# Shaping a nanobody against a bacterial coiled-coil protein

The target is a bacterial coiled coil domain-containing protein.

Target sequence: MKEELNKLVERLKTERDELKLRMHLASMEGKEEFSEAEKKWQQLKAKASEIADDAVETSEDLIAKTKIVGEELKETYKRISERLSQ

Starting nanobody, numbered sequentially rather than by an antibody scheme: DVQLVESGGGSVQAGGSLRLSCAASGKTSDASFLGWFRQAPGKEREGVAAGLRRSGTLYYADSVKGRFTVSLDNAENTVYLQMNSLKPEDTALYYCAADVDDDDQEGDDPFDMYWGQGTQVTVSS

The two are predicted to dock like this:
Amino acid sequence: MKEELNKLVERLKTERDELKLRMHLASMEGKEEFSEAEKKWQQLKAKASEIADDAVETSEDLIAKTKIVGEELKETYKRISERLSQ
Amino acid sequence: DVQLVESGGGSVQAGGSLRLSCAASGKTSDASFLGWFRQAPGKEREGVAAGLRRSGTLYYADSVKGRFTVSLDNAENTVYLQMNSLKPEDTALYYCAADVDDDDQEGDDPFDMYWGQGTQVTVSS
């Protein structure tokens, strides 16, 4: 569960960085949606960091809910990416 | 505290070539991407070419595809821009830029970047 979440977060960071770069170079289309998605990204990072902290008690429910936020963010980045390709 | 240092600018005739270099240090050494932007007199700054450090993926503005090549040397924290087939329209101040690391963001603009001072490229007809 933690390992799957860590892989999801690393993939999302890569997709985020790629989208930001594409927007700088080609088109700022979707900039507003990307800026809103940054709120979810910061929330995801904070929760993933909390889950990784051995001094903090972690539940399976917290991990599952955090993965749901990550999957929603993944779909948001996919929509932005498709817009930039048009 | 200089974090991005450009070099390689100059004057050249149309059809010529120049190679720009930019050394990144300090906070910019952890940036997710490094790249080149340019600003011609009276125009907005525009992106030219950049690369993602982790994947090595390279991106180009349509106006420079096929003529410019960006490359990254992660061991030296250096980004290069090889500019071939230069046109007078390429005349601009060329800036090296690096994204603001996620942990260094001060909460304002996700598109904020670190910038060098720029190196002038002048292409005469």
């Amino acid at each position: 569960m933690k390992e799957e979440l860590n892989k999801l977060v690393e993939r999302l960071k890569t997709e985020r960085d790629e989208l930001k770069l594409r927007m700088h170079l080609a088109s700022m289309e979707g900039k507003e949606e990307f800026s809103e998605a940054e709120k979810k990204w910061q929330q995801l990072k904070a929760k993933a960091s909390e889950i990784a902290d051995d001094a903090v008690e972690t539940s399976e429910d917290l991990i599952a809910k955090t993965k749901i936020v990550g999957e929603e963010l993944k779909e948001t980045y996919k929509r932005i990416s498709e817009r930039l390709s048009q | 505290d200089v974090q991005l240092v450009e070099s390689g600018g100059g004057s050249v005739q149309a059809g010529g070539s120049l190679r720009l270099s930019c050394a990144a240090s300090g906070k910019t050494s952890d940036a997710s991407f490094l790249g080149w932007f340019r600003q011609a007199p009276g125009k907005e700054r525009e992106g030219v070419a950049a690369g993602l450090r982790r994947s090595g993926t390279l991106y180009y503005a349509d106006s420079v595809k096929g003529r410019f090549t960006v490359s990254l040397d992660n061991a030296e924290n250096t980004v290069y821009l090889q500019m071939n087939s230069l046109k007078p329209e390429d005349t601009a101040l060329y800036y090296c830029a690096a994204d603001v690391d996620d942990d260094d963001q001060e909460g304002d603009d996700p598109f904020d970047m670190y910038w060098g001072q720029g190196t002038q490229v002048t292409v005469s007809s």

No binding measurements enter this account; every structure and outcome is predicted.

## Trial 1

Q: Is the S32→V/G107→N variant predicted to hold onto the target as well as the starting design?

A: No, less well. In the binder's CDR1 loop, S32 hydrogen-bonds to target K13 and D17. Valine has no hydroxyl and only rests against D17, while position 107 makes no lasting contact either way. The starting design remains the parent, which is displaced only when a variant does better.

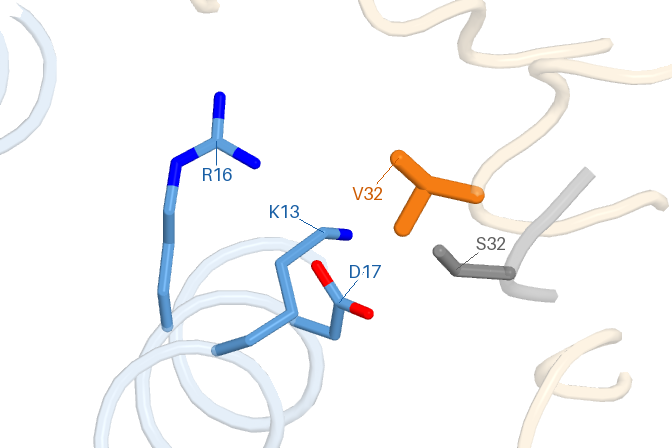
S32→V beside target K13, R16 and D17, with the old side chain gray, the new one orange and target residues blue. The close-ups each come from a single predicted structure, whose polar contacts are dashed; the discussion ignores those that don't recur across predictions.

## Trial 2

Q: True or false: relative to the parent, A50→Y/D102→N would favor predicted binding.

A: False; it strongly disfavors it, and no reliable bound structure emerges. The binder's small A50 sits against target L21, where tyrosine may not fit. Asparagine also removes the charge behind D102's salt bridges to target R16 and K45. Either could be responsible.

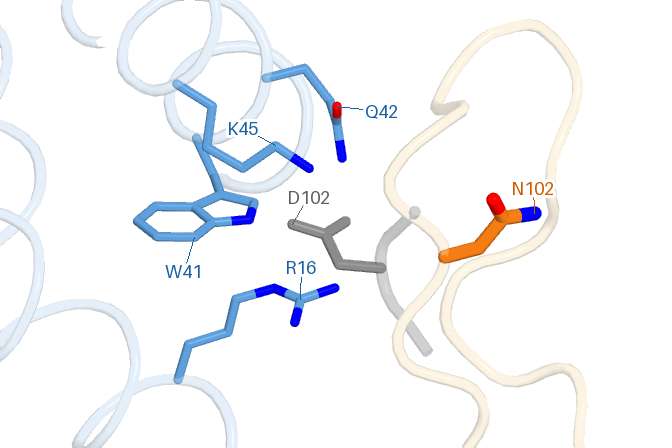
D102→N, laid onto the parent's pose, with target R16, W41, Q42 and K45.

## Trial 3

Q: Does S32→V/T57→G/M113→L weaken or strengthen the modelled association?

A: It strengthens it, and this variant becomes the parent. Valine again gives up serine's hydrogen bonds, position 57 stays off the target, and leucine takes over methionine's packing on target H24. Elsewhere, binder D101 gains salt bridges to target K13 and R16, which may help. No single replacement can be credited, but valine at 32 is evidently tolerable.

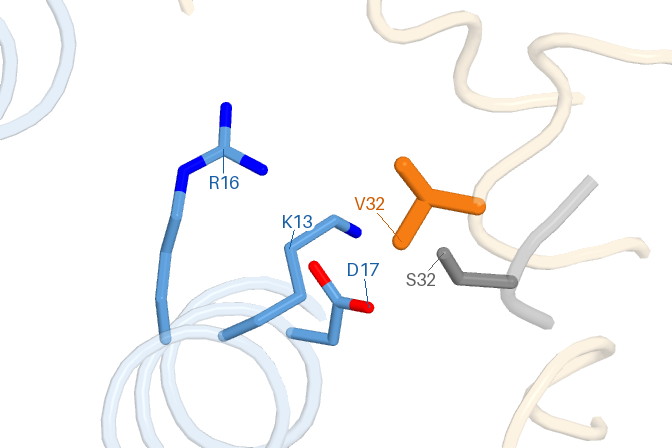
S32→V with target K13, R16 and D17.

## Trial 4

Q: Does V32→R/D103→N hurt predicted binding?

A: Yes. Arginine forms a salt bridge with target D17, but also brings positive charge close to target R16 and K20, and binder D101 loses both its bridges. Position 103 loses only a faint touch on target Q42. The basic residues around D17 may cost more than the new pairing earns.

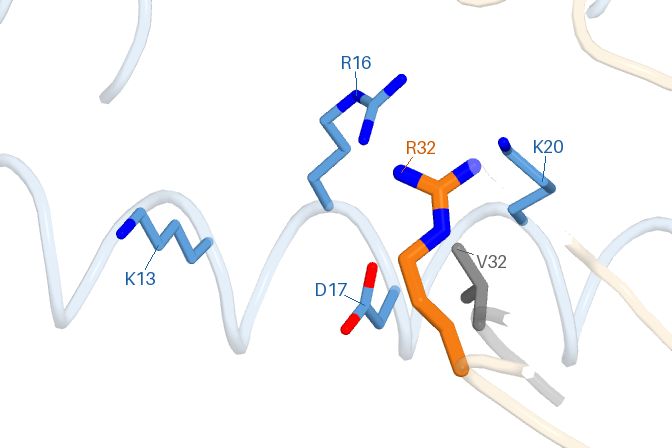
V32→R among target K13, R16, D17 and K20.

## Trial 5

Q: In the model, does G51→L/D101→E/F111→N hold on as well as the parent?

A: No, it holds on less well. The binder's F111, in CDR3, packs against target K20, M23, H24, M28, K31 and F34. Small, polar asparagine only grazes part of that patch, a likely cost. Glutamate at 101 keeps the bridge to target R16 and swaps K13 for K20, while leucine at 51 finds no partner.

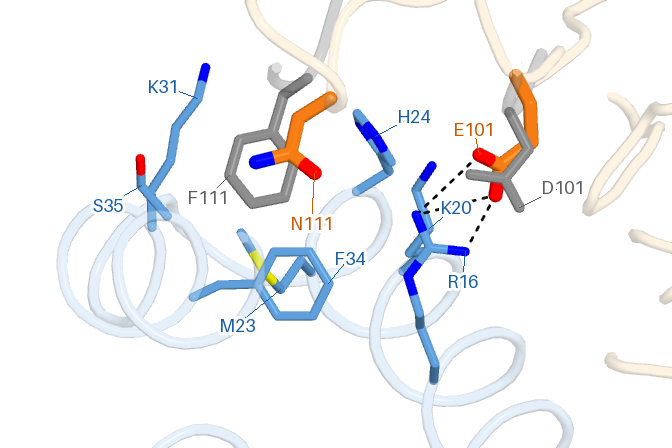
F111→N and D101→E with target R16, K20, M23, H24, K31 and F34.

## Trial 6

Q: True or false: D99→N/D109→G/L113→F should favor binding.

A: False; predicted binding is far worse, with no dependable placement on the target. The binder loses the charge pairing D99 with target K20, and D109's light touch on target K31. Phenylalanine might crowd target H24, or glycine might loosen CDR3, but the cause is unresolved.

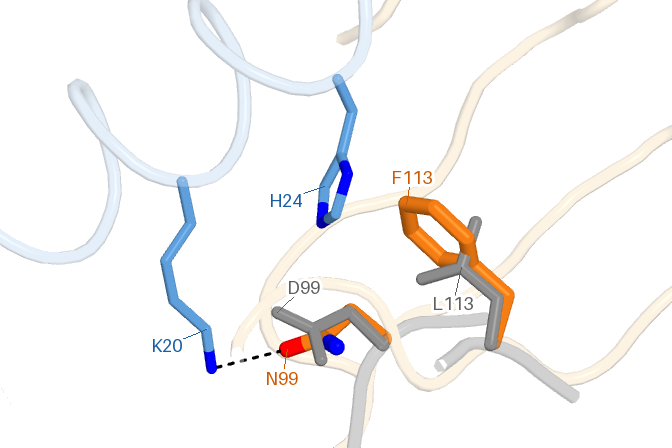
D99→N and L113→F with target K20 and H24.

## Trial 7

Q: Is R54→M/Y59→V expected to weaken or strengthen the association?

A: Weaken it. Both sit in the binder's CDR2. Uncharged methionine cannot maintain R54's salt bridge to target E10. Valine at 59 keeps target L21 and picks up L25, but lacks tyrosine's reach to E18. The added nonpolar contact apparently does not cover these losses.

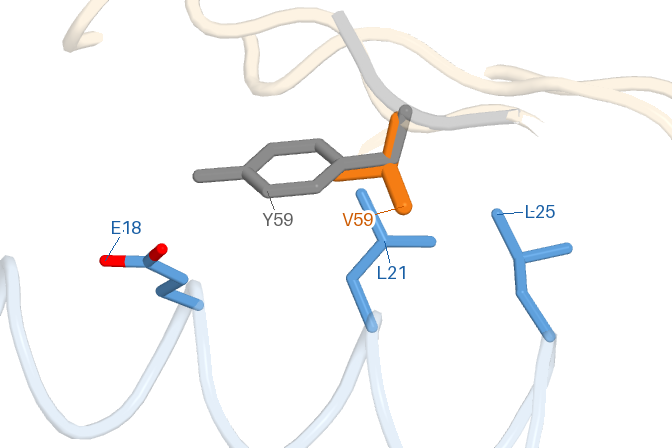
Y59→V with target E18, L21 and L25.

## Trial 8

Q: Does R54→S/F111→L hurt binding in the model?

A: Yes. Serine drops the bridge to target E10 and only brushes D17. Leucine preserves much of phenylalanine's packing, on target K20, M23, K31 and F34, and makes a backbone hydrogen bond to H24, though it misses M28. The lost bridge is the likelier cost.

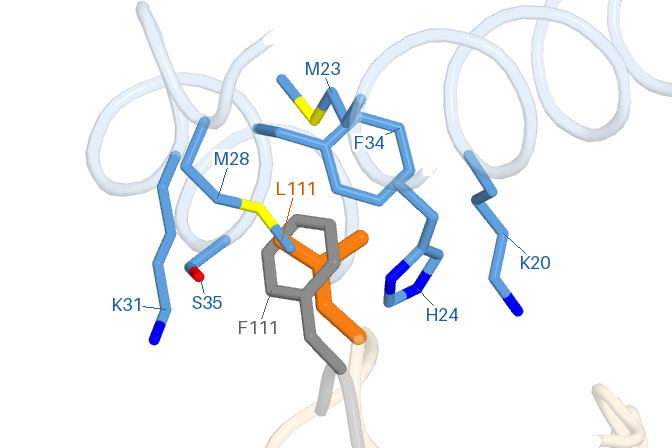
F111→L with target K20, M23, H24, M28, K31 and F34.

## Trial 9

Q: Is G51→D/L52→R/L113→I predicted to hold on as well as the parent?

A: No, less well. The binder's L52 lies across target D17, E18 and L21. Arginine keeps L21 and bridges to E18, but binder R54 switches from target E10 to D17, and binder A50 and Y59 lose packing. Aspartate at 51 has no steady contact, and isoleucine still meets target H24. A rearranged CDR2 may be the problem.

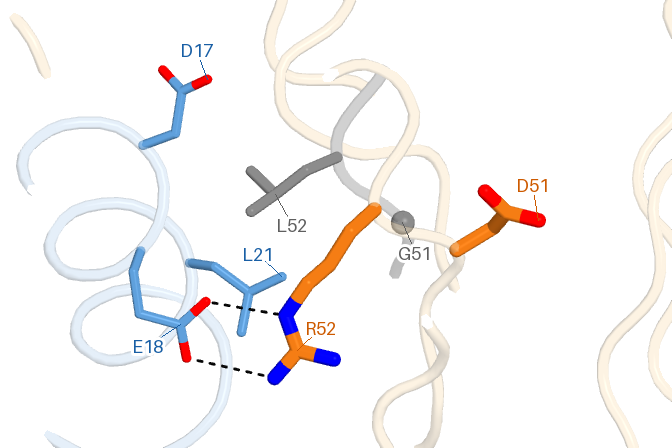
L52→R and G51→D with target D17, E18 and L21.

## Trial 10

Q: True or false: F33→E/D101→T would favor modelled binding.

A: False; it strongly disfavors it. The binder's F33 ring packs on target L21 and H24. Glutamate hydrogen-bonds to H24 but places a charge against nonpolar L21. Threonine forfeits D101's bridges to target K13 and R16. Binder D104 steps in with bridges to target R16 and K20, apparently not enough.

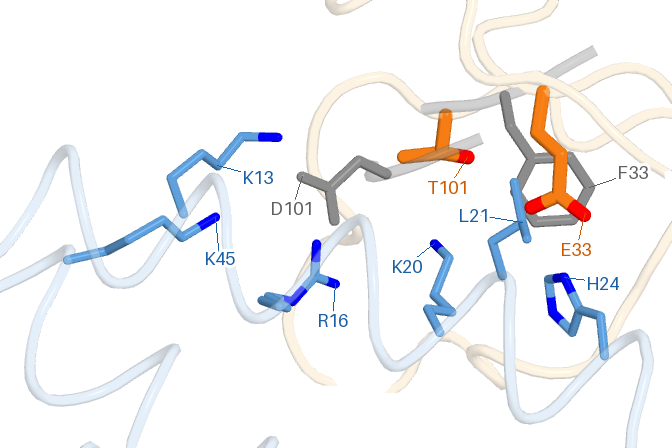
F33→E and D101→T with target K13, R16, K20, L21 and H24.

## Trial 11

Q: Does D103→G/F111→S weaken or strengthen the predicted association?

A: It weakens it greatly. Serine at 111 just skims target H24 and K31, vacating most of the patch phenylalanine covered, although binder P110 gains some contact nearby. D103 was hardly touching the target, so lost packing is the likelier cause, though glycine could also unsettle the loop.

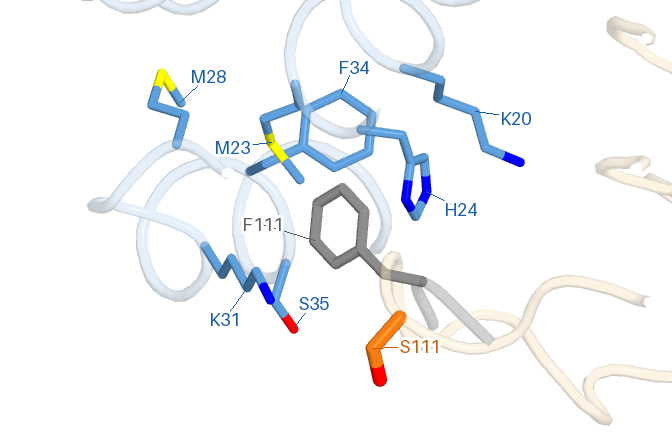
F111→S with target M23, H24, M28, K31 and F34.

## Trial 12

Q: Is F33→D/G51→E/F111→K expected to hurt binding?

A: Yes, severely, and the model finds no convincing complex. Both binder rings that pack on target H24 become charged side chains, which are costly to bury. Lysine at 111 would also face target K20 and K31, and glutamate adds bulk and charge at 51. Their separate effects are unknown.

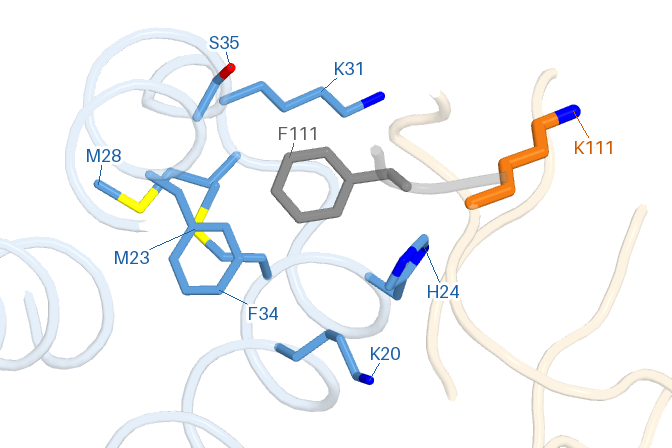
F111→K with target K20, M23, H24, K31 and F34.

## Trial 13

Q: Does A50→M/D101→S/F111→W hold on as well as the parent in the prediction?

A: No, less well. Methionine extends alanine's contact with target L21 to H24 and L25. Tryptophan keeps most of phenylalanine's packing, losing target K20 but hydrogen-bonding to S35. Serine, however, abandons D101's bridges to target K13 and R16, which may outweigh what the larger side chains add.

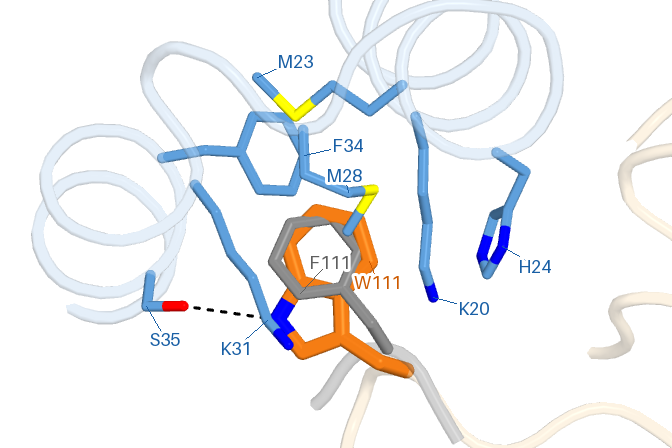
F111→W with target M23, H24, M28, K31, F34 and S35.

## Trial 14

Q: True or false: G51→Y/D103→L would favor predicted binding.

A: False; it disfavors it. Leucine only grazes target Q42 and K45, and tyrosine loses glycine's faint touch on target L21. Binder R54 again leaves target E10 for D17, and binder Y59 lifts off target E18 and L21. A side chain at 51 may distort CDR2.

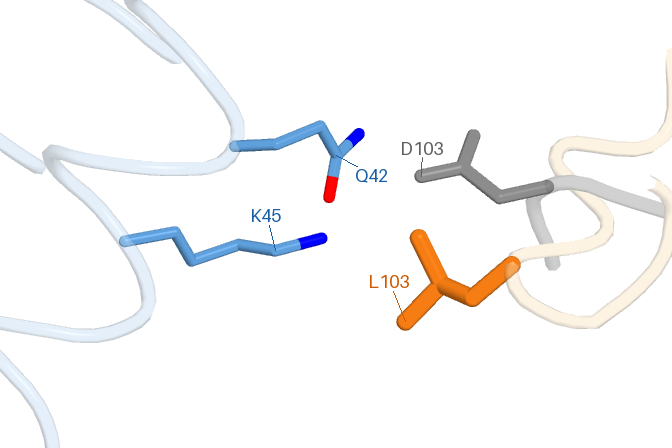
D103→L with target Q42 and K45.

## Trial 15

Q: Does R54→K/Y59→I/P110→S weaken or strengthen the modelled association?

A: It weakens it sharply. Lysine keeps the positive charge but not the bridge to target E10, suggesting that arginine's reach and shape matter. Isoleucine at 59, like valine, trades target E18 for L25. Serine at 110 makes a backbone hydrogen bond to target K20, but removing proline may relax CDR3.

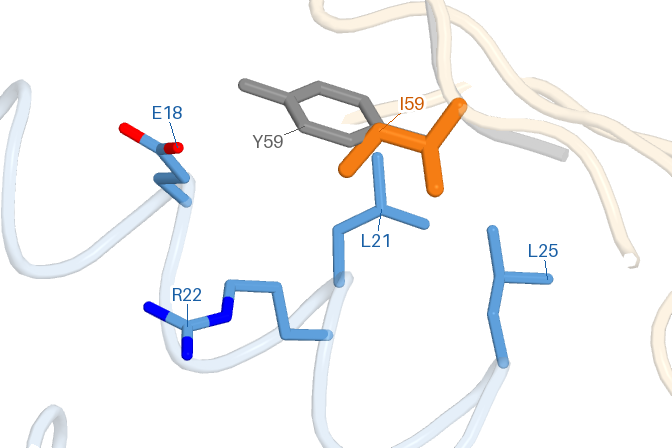
Y59→I with target E18, L21, R22 and L25.

## Trial 16

Q: Does G51→F/D99→N hurt predicted binding?

A: Yes. Asparagine turns the salt bridge to target K20 into a hydrogen bond, and binder D101 loses target K13. Phenylalanine makes no lasting contact, yet the familiar shift returns: binder R54 leaves target E10 and binder Y59 leaves target E18. That pattern casts suspicion on position 51.

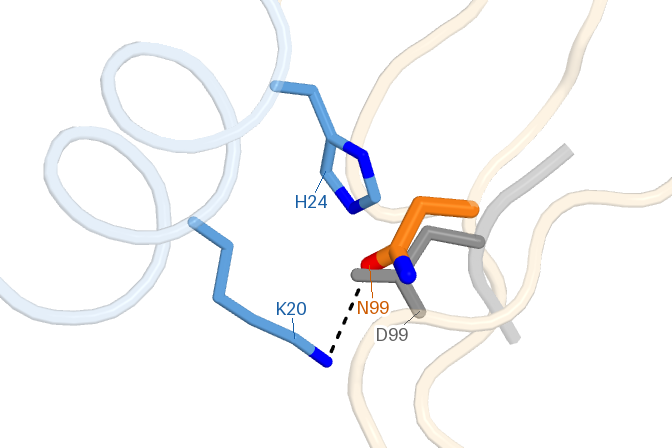
D99→N with target K20 and H24.

## Trial 17

Q: Is S29→F/R54→K/D99→G expected to hold on as well as the parent?

A: No, far less well. Position 29 stays off the target, lysine at 54 scarcely reaches target E10, and glycine at 99 lets go of target K20. Binder D101 also loses its bridge to target R16. Losing several charge pairs together plausibly explains the drop.

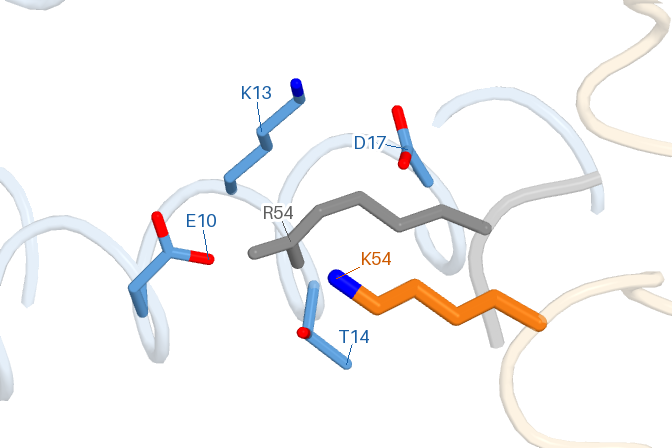
R54→K with target E10, K13, T14 and D17.

## Trial 18

Q: True or false: D99→K/D109→E would favor binding in the model.

A: False; it disfavors it. Lysine still packs on target K20, but replaces an attractive charge pair with two positive side chains, a probable cost. Binder D101 loses its bridge to target K13, and glutamate at 109 drops a marginal contact with target K31.

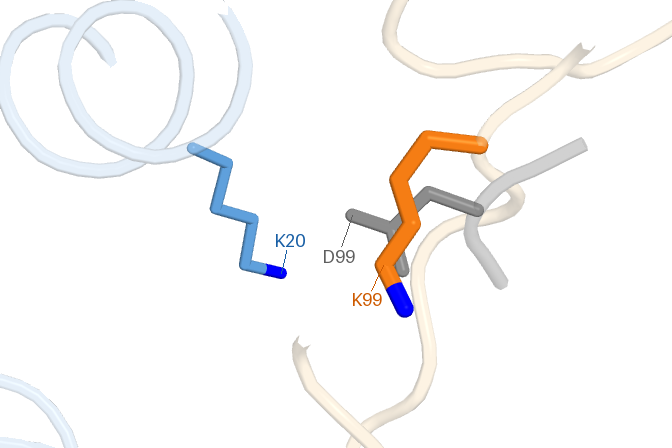
D99→K beside target K20.

## Trial 19

Q: Does D99→N/F111→L weaken or strengthen the predicted association?

A: It strengthens it, and both replacements are kept. Asparagine hydrogen-bonds to target K20, while leucine covers phenylalanine's patch except M28 and adds a backbone hydrogen bond to target H24. Binder F33 and P110 now engage target K20, and P110 also packs on target F34, suggesting a closer fit. Each replacement fared worse with other partners, so the credit goes to the pair.

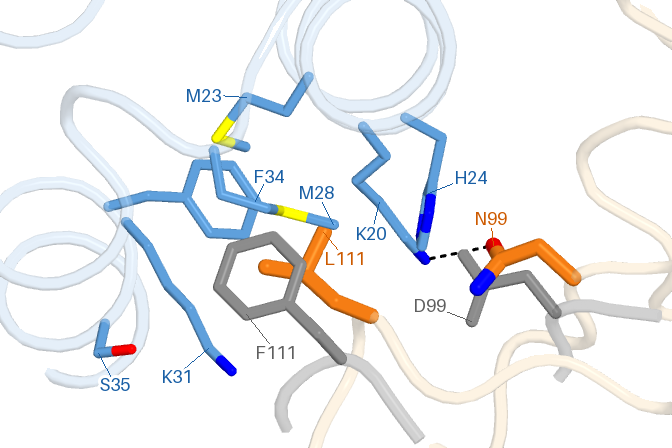
F111→L and D99→N with target K20, M23, H24, K31 and F34.

## What the predictions favor

The best design carries S32→V/T57→G/D99→N/F111→L/M113→L. It is predicted to bind better than the start, with moderate confidence in its interface.

Final sequence: DVQLVESGGGSVQAGGSLRLSCAASGKTSDAVFLGWFRQAPGKEREGVAAGLRRSGGLYYADSVKGRFTVSLDNAENTVYLQMNSLKPEDTALYYCAANVDDDDQEGDDPLDLYWGQGTQVTVSS

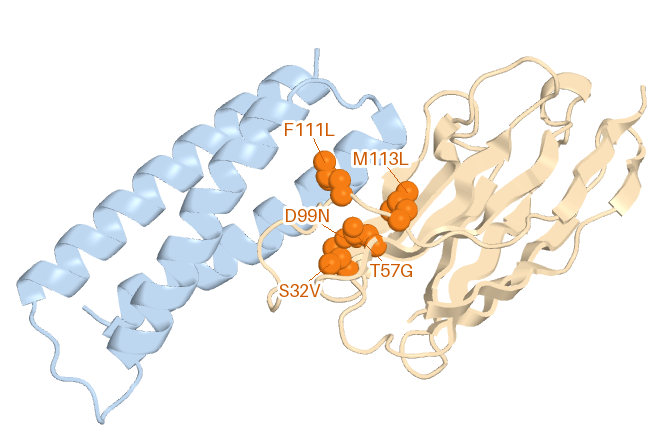
The final complex, with the target pale blue, the binder pale orange and side chains that differ from the start as orange spheres.

Because replacements came in groups, these preferences are inferences. The predictions favor nonpolar cover for the helical surface around target L21, M23, H24 and F34. The binder supplies it with F33, F37, A50, L52, P110, L113 and a sizeable hydrophobic residue at 111, leucine in the best design.

Around that core, they favor matched polar partners: binder R54 for target E10, Y59 for target E18, an acid at 101 for target K13 and R16, and asparagine or aspartate at 99 for target K20. Binder D103 and D109 add bridges to target K45 and K31.

The predictions argue against charges at binder 33, polar or charged residues at 111, positive charge at 32 or 99, and replacing R54, even with lysine. They also favor leaving glycine at 51, since every variant with a side chain there fares worse.